# Fitting a minibinder to a cytochrome b5 domain

How does a small helical protein grip a surface where aromatic rings, charged side chains and exposed loop backbone lie together? Covering nonpolar groups is favorable, but taking water from polar ones carries a cost unless they find new partners. The target posing this problem is a cytochrome b5 heme-binding domain-containing protein from Streptophytina.

Target sequence: MAYARVGNITAGELKKFDGSDPTLPVCVAIRGKVYNVSSATNFYGPGGPYAVFAGKDASRGLAKMSTKPDEVSGPLDDLSEKEMTTLLDWEKKFSDKYPVVGGIVSSG

Starting minibinder, 71 residues: SNNMTKDELIKELYRLADKINKGESERKVLRQTRALRRIGEIDPKVADRLTKVFMQVGLDNMDKEDVDDDD

All complexes here are modeled, so structures and binding outcomes alike are predictions, not measurements. Each candidate is made from, and compared with, the best design so far, called the template. Edits always refer to the binder.

## 1. Gln56Arg

Evaluate Gln56Arg: better binder, worse binder, or equivalent?

Prediction: Equivalent. On helix 3, glutamine and arginine both rest against target Met65, and the added charge finds no steady partner. The starting design remains the template.

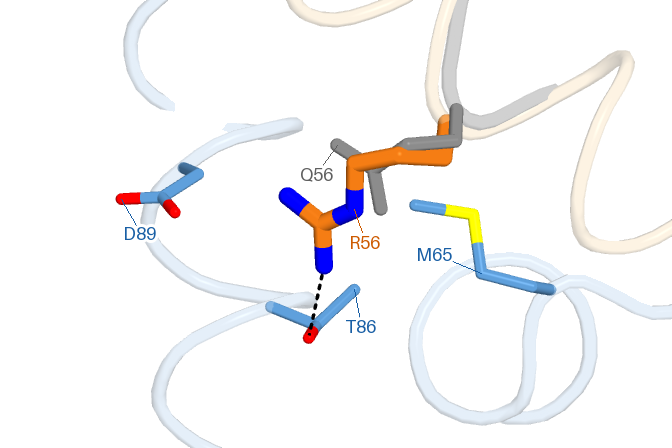
Gln56Arg near target Met65, Thr86 and Asp89, with the old side chain gray, the new one orange and target residues blue. Here and below, any dashes link polar atoms that lie close in one sampled model; the discussion ignores those that don't recur across predictions.

## 2. Met62Trp

Following Met62Trp, how does binding compare with the template's?

Prediction: It is worse. From a binder loop, Met62 nestles among target Trp90, Lys93, Phe94, Lys97 and Tyr98. Tryptophan leaves no reliable docking arrangement, perhaps because rigid rings cannot fit where a flexible chain does. Methionine stays.

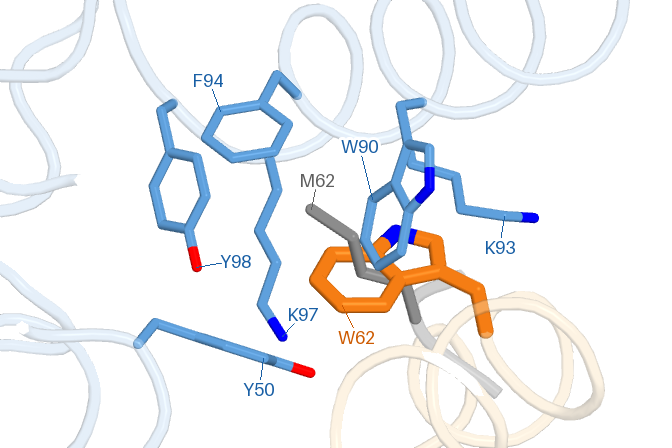
Met62Trp with target Trp90, Phe94 and Tyr98.

## 3. Glu26Tyr + Phe54Met

Will Glu26Tyr + Phe54Met let the binder engage the target more strongly?

Prediction: No, about as strongly. Position 26, on helix 2, trades target Asn42 for Phe43. On helix 3, Met54 keeps phenylalanine's contact with target Pro49 but loses Phe43 and Tyr50. Binder Asp63 also loses its salt bridge to target Lys93. Gains and losses may cancel, and neither edit is kept.

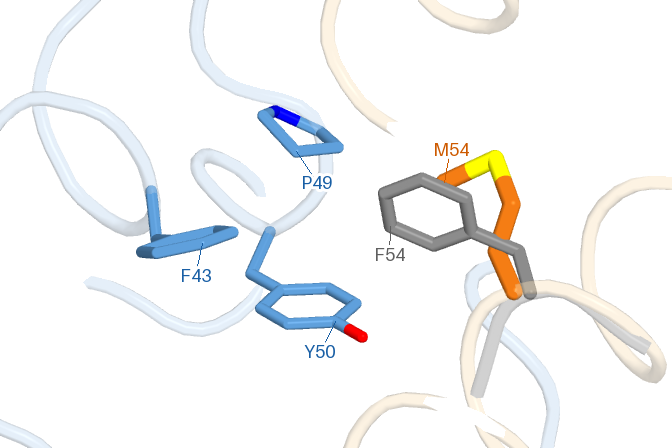
Phe54Met beside target Phe43, Pro49 and Tyr50.

## 4. Met62Glu

Evaluate Met62Glu: better binder, worse binder, or equivalent?

Prediction: Worse binder. The candidate cannot be placed with confidence and is dropped. Although target Lys93 and Lys97 flank methionine's site, burying a carboxylate among the aromatic rings there probably costs more than the lysines repay.

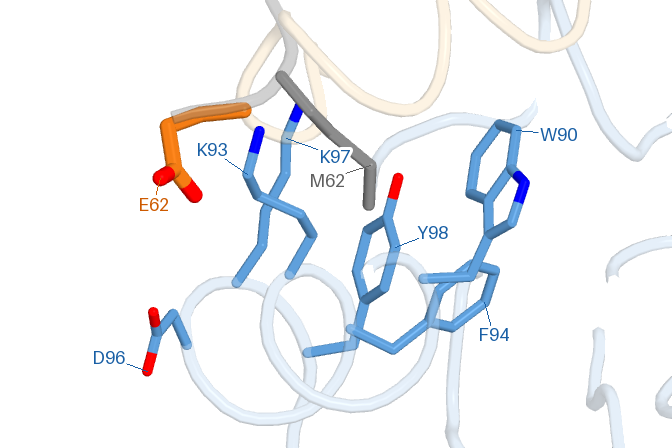
Met62Glu overlaid on the template's pose, near target Trp90, Lys93 and Lys97.

## 5. Gly58Asn + Leu59Val

Following Gly58Asn + Leu59Val, how does the candidate compare with the template?

Prediction: It binds comparably. On helix 3, Gly58 only grazes target Tyr50, whereas asparagine hydrogen-bonds to Tyr50 and Lys93 and touches Trp90. Val59 retains target Met65 and Trp90 but gives up Asp89 and a backbone hydrogen bond to Lys93. The binder shifts, gaining contacts through helix 2 while its Met62 slips off target Phe94 and Lys97. The trade appears even, and the template stands.

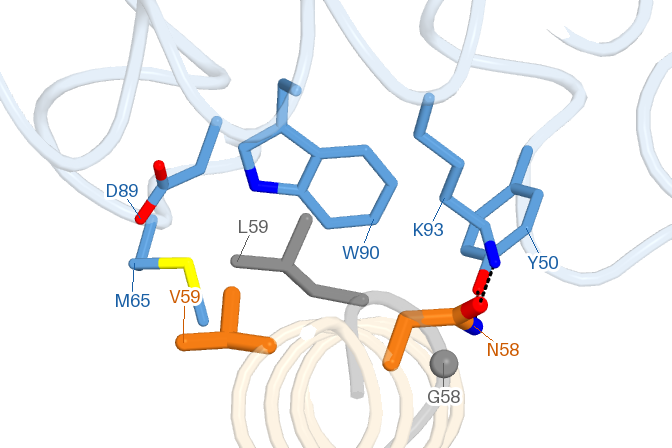
Gly58Asn + Leu59Val with target Tyr50, Met65, Trp90 and Lys93.

## 6. Glu24Lys + Gly58Met

Will Glu24Lys + Gly58Met strengthen the binder's hold?

Prediction: Yes, it holds more strongly. Met58 reaches target Phe43, Tyr50 and Trp90, plausibly filling space that glycine leaves empty. Loop position 24, previously without a steady partner, now touches target Phe43, though its positive charge lies near target Lys97. Binder Phe54 loses target Pro49 and Tyr50. Neither edit can be credited alone, and both enter the template.

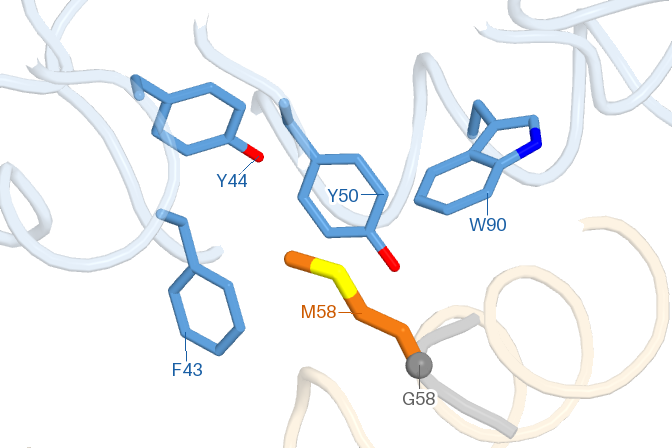
Gly58Met among target Phe43, Tyr44, Tyr50 and Trp90.

## 7. Met62Tyr

Evaluate Met62Tyr: better binder, worse binder, or equivalent?

Prediction: Worse binder. Methionine's seat against target Trp90, Phe94 and Tyr98 gives way to an uncertain placement. As with tryptophan, this suggests that an aromatic lining need not welcome another ring. Methionine is retained.

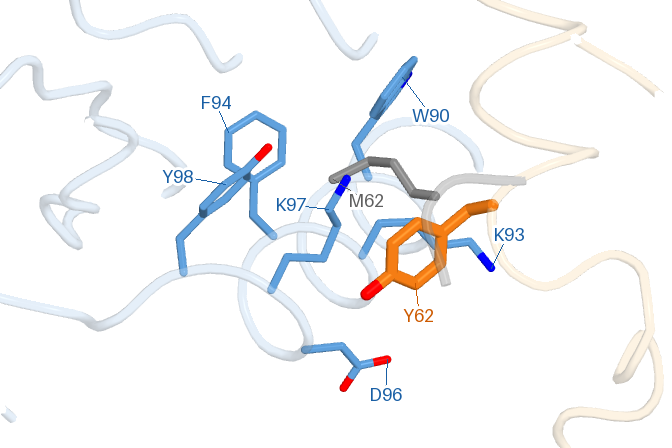
Met62Tyr near target Trp90, Phe94 and Tyr98.

## 8. Thr33Ser + Asp63Trp

After Thr33Ser + Asp63Trp, how does binding compare with the template's?

Prediction: It is weaker. On helix 2, Thr33 skims target Gly47, Gly48 and Pro49, while serine settles on Pro49. In the binder loop, Trp63 touches target Lys93 but cannot replace aspartate's salt bridge, and binder Leu59 loses its backbone hydrogen bond to that lysine. These polar losses may explain the decline. Both edits are discarded.

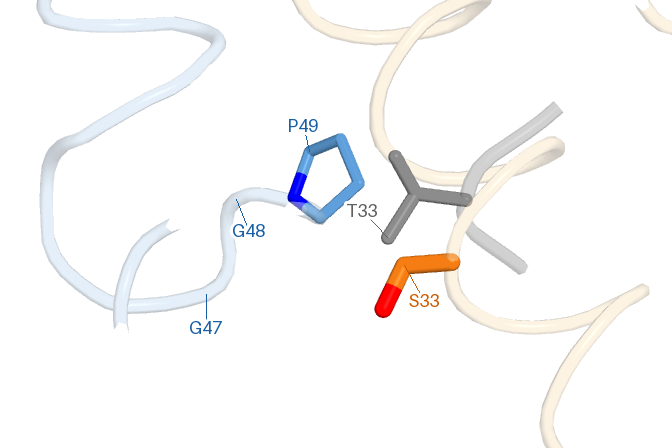
Thr33Ser beside target Gly47, Gly48 and Pro49.

## 9. Val29Ala + Thr33Phe

Will Val29Ala + Thr33Phe let the binder engage more strongly?

Prediction: Yes, more strongly. On helix 2, Ala29 keeps target Phe43 but releases Pro49, which Phe33 now covers more fully than threonine does. Binder Leu30 also reaches that proline, and binder Glu26 gains contact with target Phe43 and a hydrogen bond to Asn42. Aromatic rings pair well with proline, and the smaller alanine may let the helix settle. The edits join the template together, their contributions unresolved.

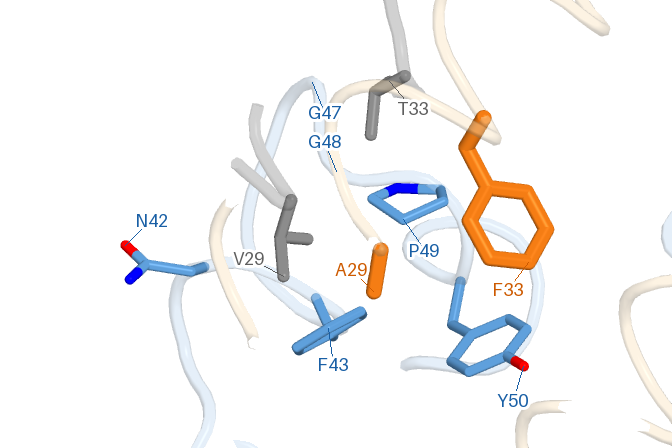
Val29Ala + Thr33Phe with target Asn42, Phe43 and Pro49.

## 10. Asp48Tyr + Leu59Val

Evaluate Asp48Tyr + Leu59Val: better binder, worse binder, or equivalent?

Prediction: Far worse binder. No dependable pose emerges, and the template stays. Its Asp48, on helix 3, forms a salt bridge with target Lys68, while its Leu59 contacts target Asp89, Trp90 and Lys93. Valine is tolerated in candidate 5, which casts suspicion on losing the aspartate, but the surrounding edits differ.

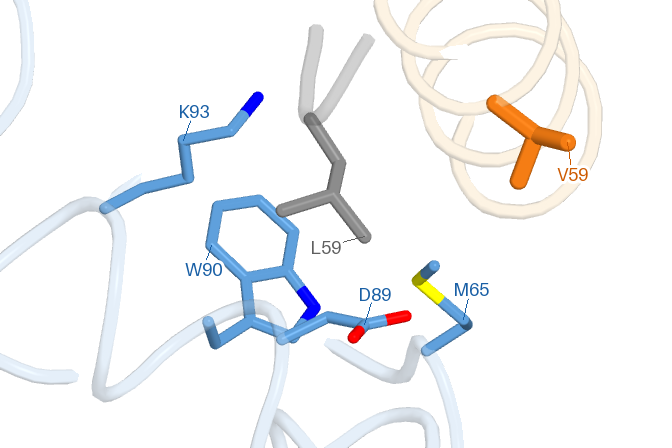
Leu59Val overlaid on the template's pose, with target Met65, Asp89, Trp90 and Lys93.

## 11. Met58Trp

Following Met58Trp, how does the candidate compare with the template?

Prediction: It binds far worse. In this template Met58 merely brushes target Tyr50, whereas tryptophan contacts Phe43, Tyr50 and Trp90. However, binder Glu26 loses its hydrogen bond to target Asn42, and binder Lys24 no longer lies near target Lys97. The bulky ring may gain local contact while unsettling the wider interface. Methionine stays.

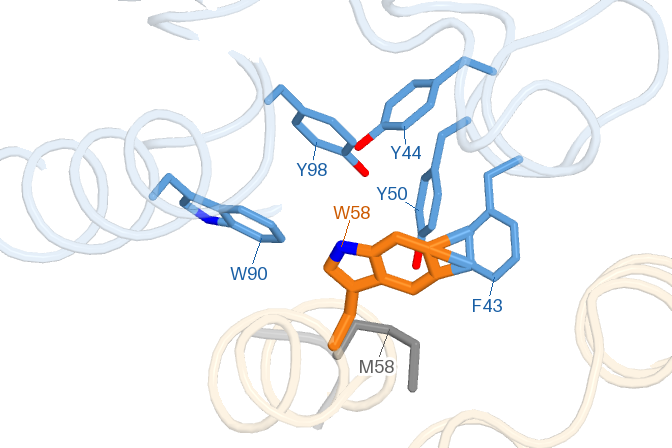
Met58Trp among target Phe43, Tyr50 and Trp90.

## 12. Gln56Arg

Will Gln56Arg let the current template engage the target more strongly?

Prediction: Yes, more strongly. Either side chain lies against target Met65, so the contacts do not explain the gain. The same edit is neutral in candidate 1, suggesting that its value depends on the rest of the binder. Arg56 is carried forward.

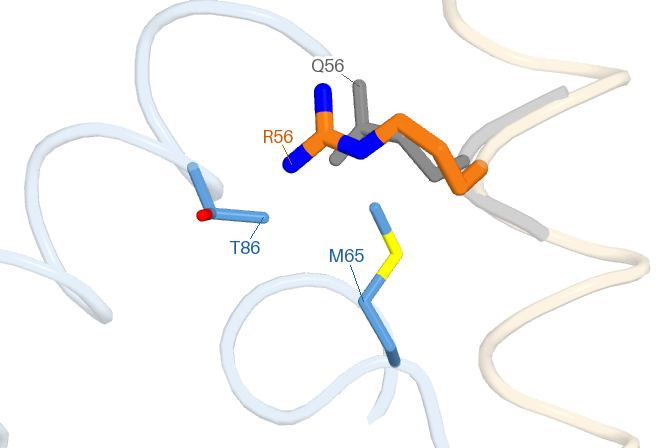
Gln56Arg beside target Met65 and Thr86.

## 13. Arg37Ser + Lys52Tyr

Evaluate Arg37Ser + Lys52Tyr: better binder, worse binder, or equivalent?

Prediction: Much worse binder. In the template, Arg37 on helix 2 hydrogen-bonds to the backbone of target Gly47. Lys52 on helix 3 does likewise with target Lys64 and leans on Met65. The candidate has no well-defined placement, possibly because the replacements cannot reproduce those long, flexible links. Neither edit is adopted.

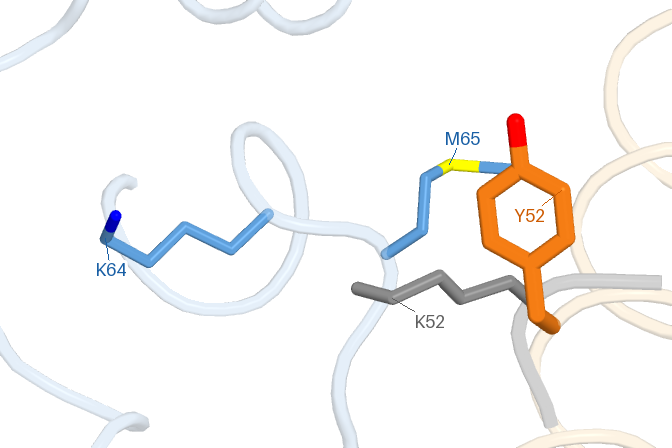
Lys52Tyr near target Lys64 and Met65.

## 14. Gln32Met

With Gln32Met, how does binding compare with the template's?

Prediction: It is comparable. Neither side chain at this helix 2 position consistently reaches the target. Elsewhere, binder Phe33 exchanges target Gly48 for Tyr50, and binder Phe54 loses target Pro49 and Tyr50, with little apparent effect. Glutamine stays.

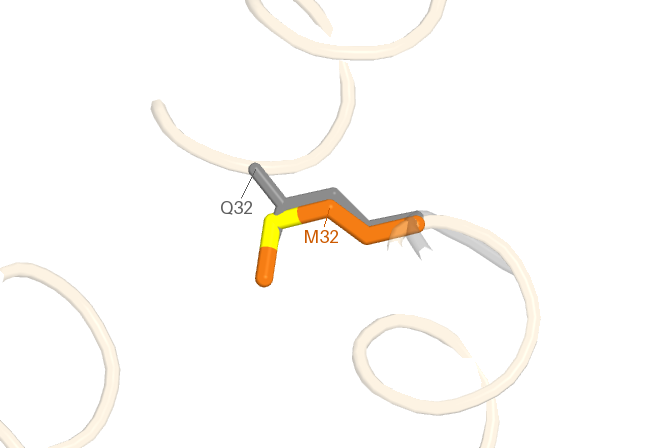
Gln32Met, with no target residue near enough to draw.

## 15. Ala29Arg

Will Ala29Arg let the binder grip more strongly?

Prediction: No, far less strongly. Arginine still touches target Phe43, and binder Met58 gains target Trp90. Yet binder Phe33 leaves target Gly48, and binder Arg37 loses its bond to the target's Gly47 backbone. A long, charged side chain may disturb helix 2 where alanine or valine fits. The template is unchanged.

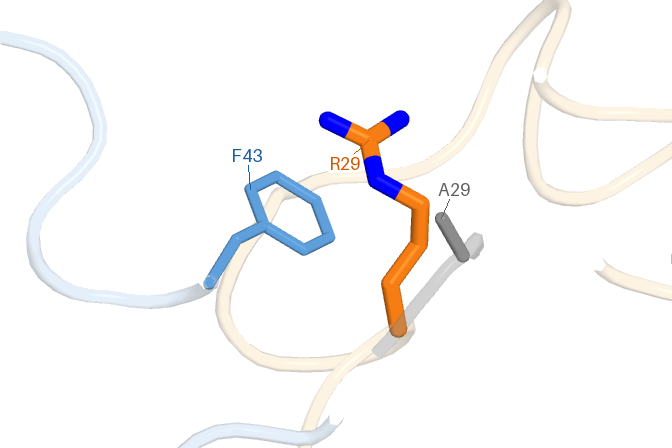
Ala29Arg beside target Phe43.

## 16. Glu26Arg + Lys52Arg

Evaluate Glu26Arg + Lys52Arg: better binder, worse binder, or equivalent?

Prediction: Far worse binder. Arg26 touches target Asn42 and Phe43 without glutamate's hydrogen bond, and Arg52 keeps target Met65 but loses the bond to the Lys64 backbone. Hydrogen bonds from binder Arg37 to target Gly47 and from binder Leu59 to target Lys93 also vanish. Packing apparently cannot compensate, though neither edit can be blamed alone. Both are dropped.

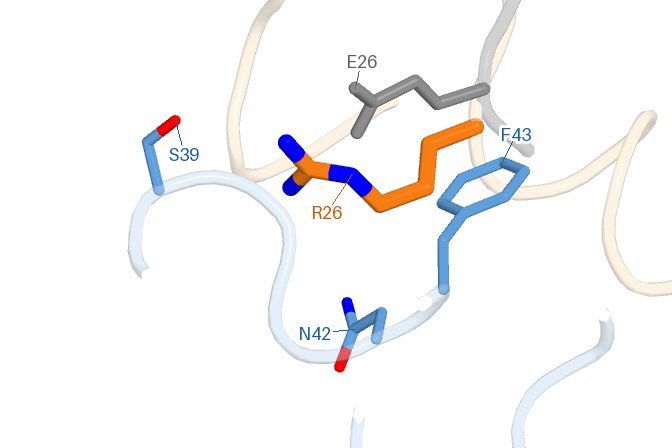
Glu26Arg with target Ser39, Asn42 and Phe43.

## What this target wants

Candidate 12 is the best design overall, predicted to bind far better than the start, with a confidently modeled interface. It carries Glu24Lys + Val29Ala + Thr33Phe + Gln56Arg + Gly58Met.

Final sequence: SNNMTKDELIKELYRLADKINKGKSERKALRQFRALRRIGEIDPKVADRLTKVFMRVMLDNMDKEDVDDDD

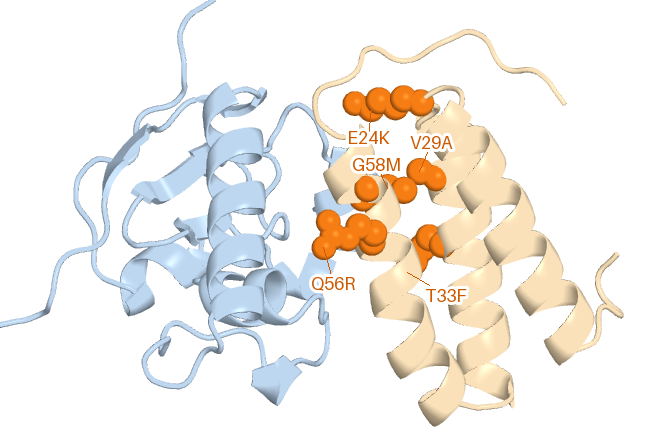
The final complex, with the target pale blue, the binder pale orange and side chains that differ from the start as orange spheres.

The predictions favor flexible, nonpolar side chains against the aromatic surface around target Tyr50 and Trp90. Binder Met55, never edited, contacts this region broadly, joined by Met58, Leu59 and Met62. On helix 2, they favor small Ala29 against target Phe43, paired with aromatic Phe33 over target Pro49.

Around this core, the favored design keeps polar links: binder Glu26 to target Asn42, binder Arg37 and Lys52 to the target backbone, and binder Asp63 and the Leu59 backbone to target Lys93. Binder Asp48 stays beside target Lys68. Support for these comes mostly from paired edits, so their individual worth is uncertain. Binder Arg56 helps in the later template, while Lys24 is never tested alone.

The predictions argue against tryptophan at binder position 58, large rings or a negative charge at 62, arginine at 29, and edits that give up several polar links at once.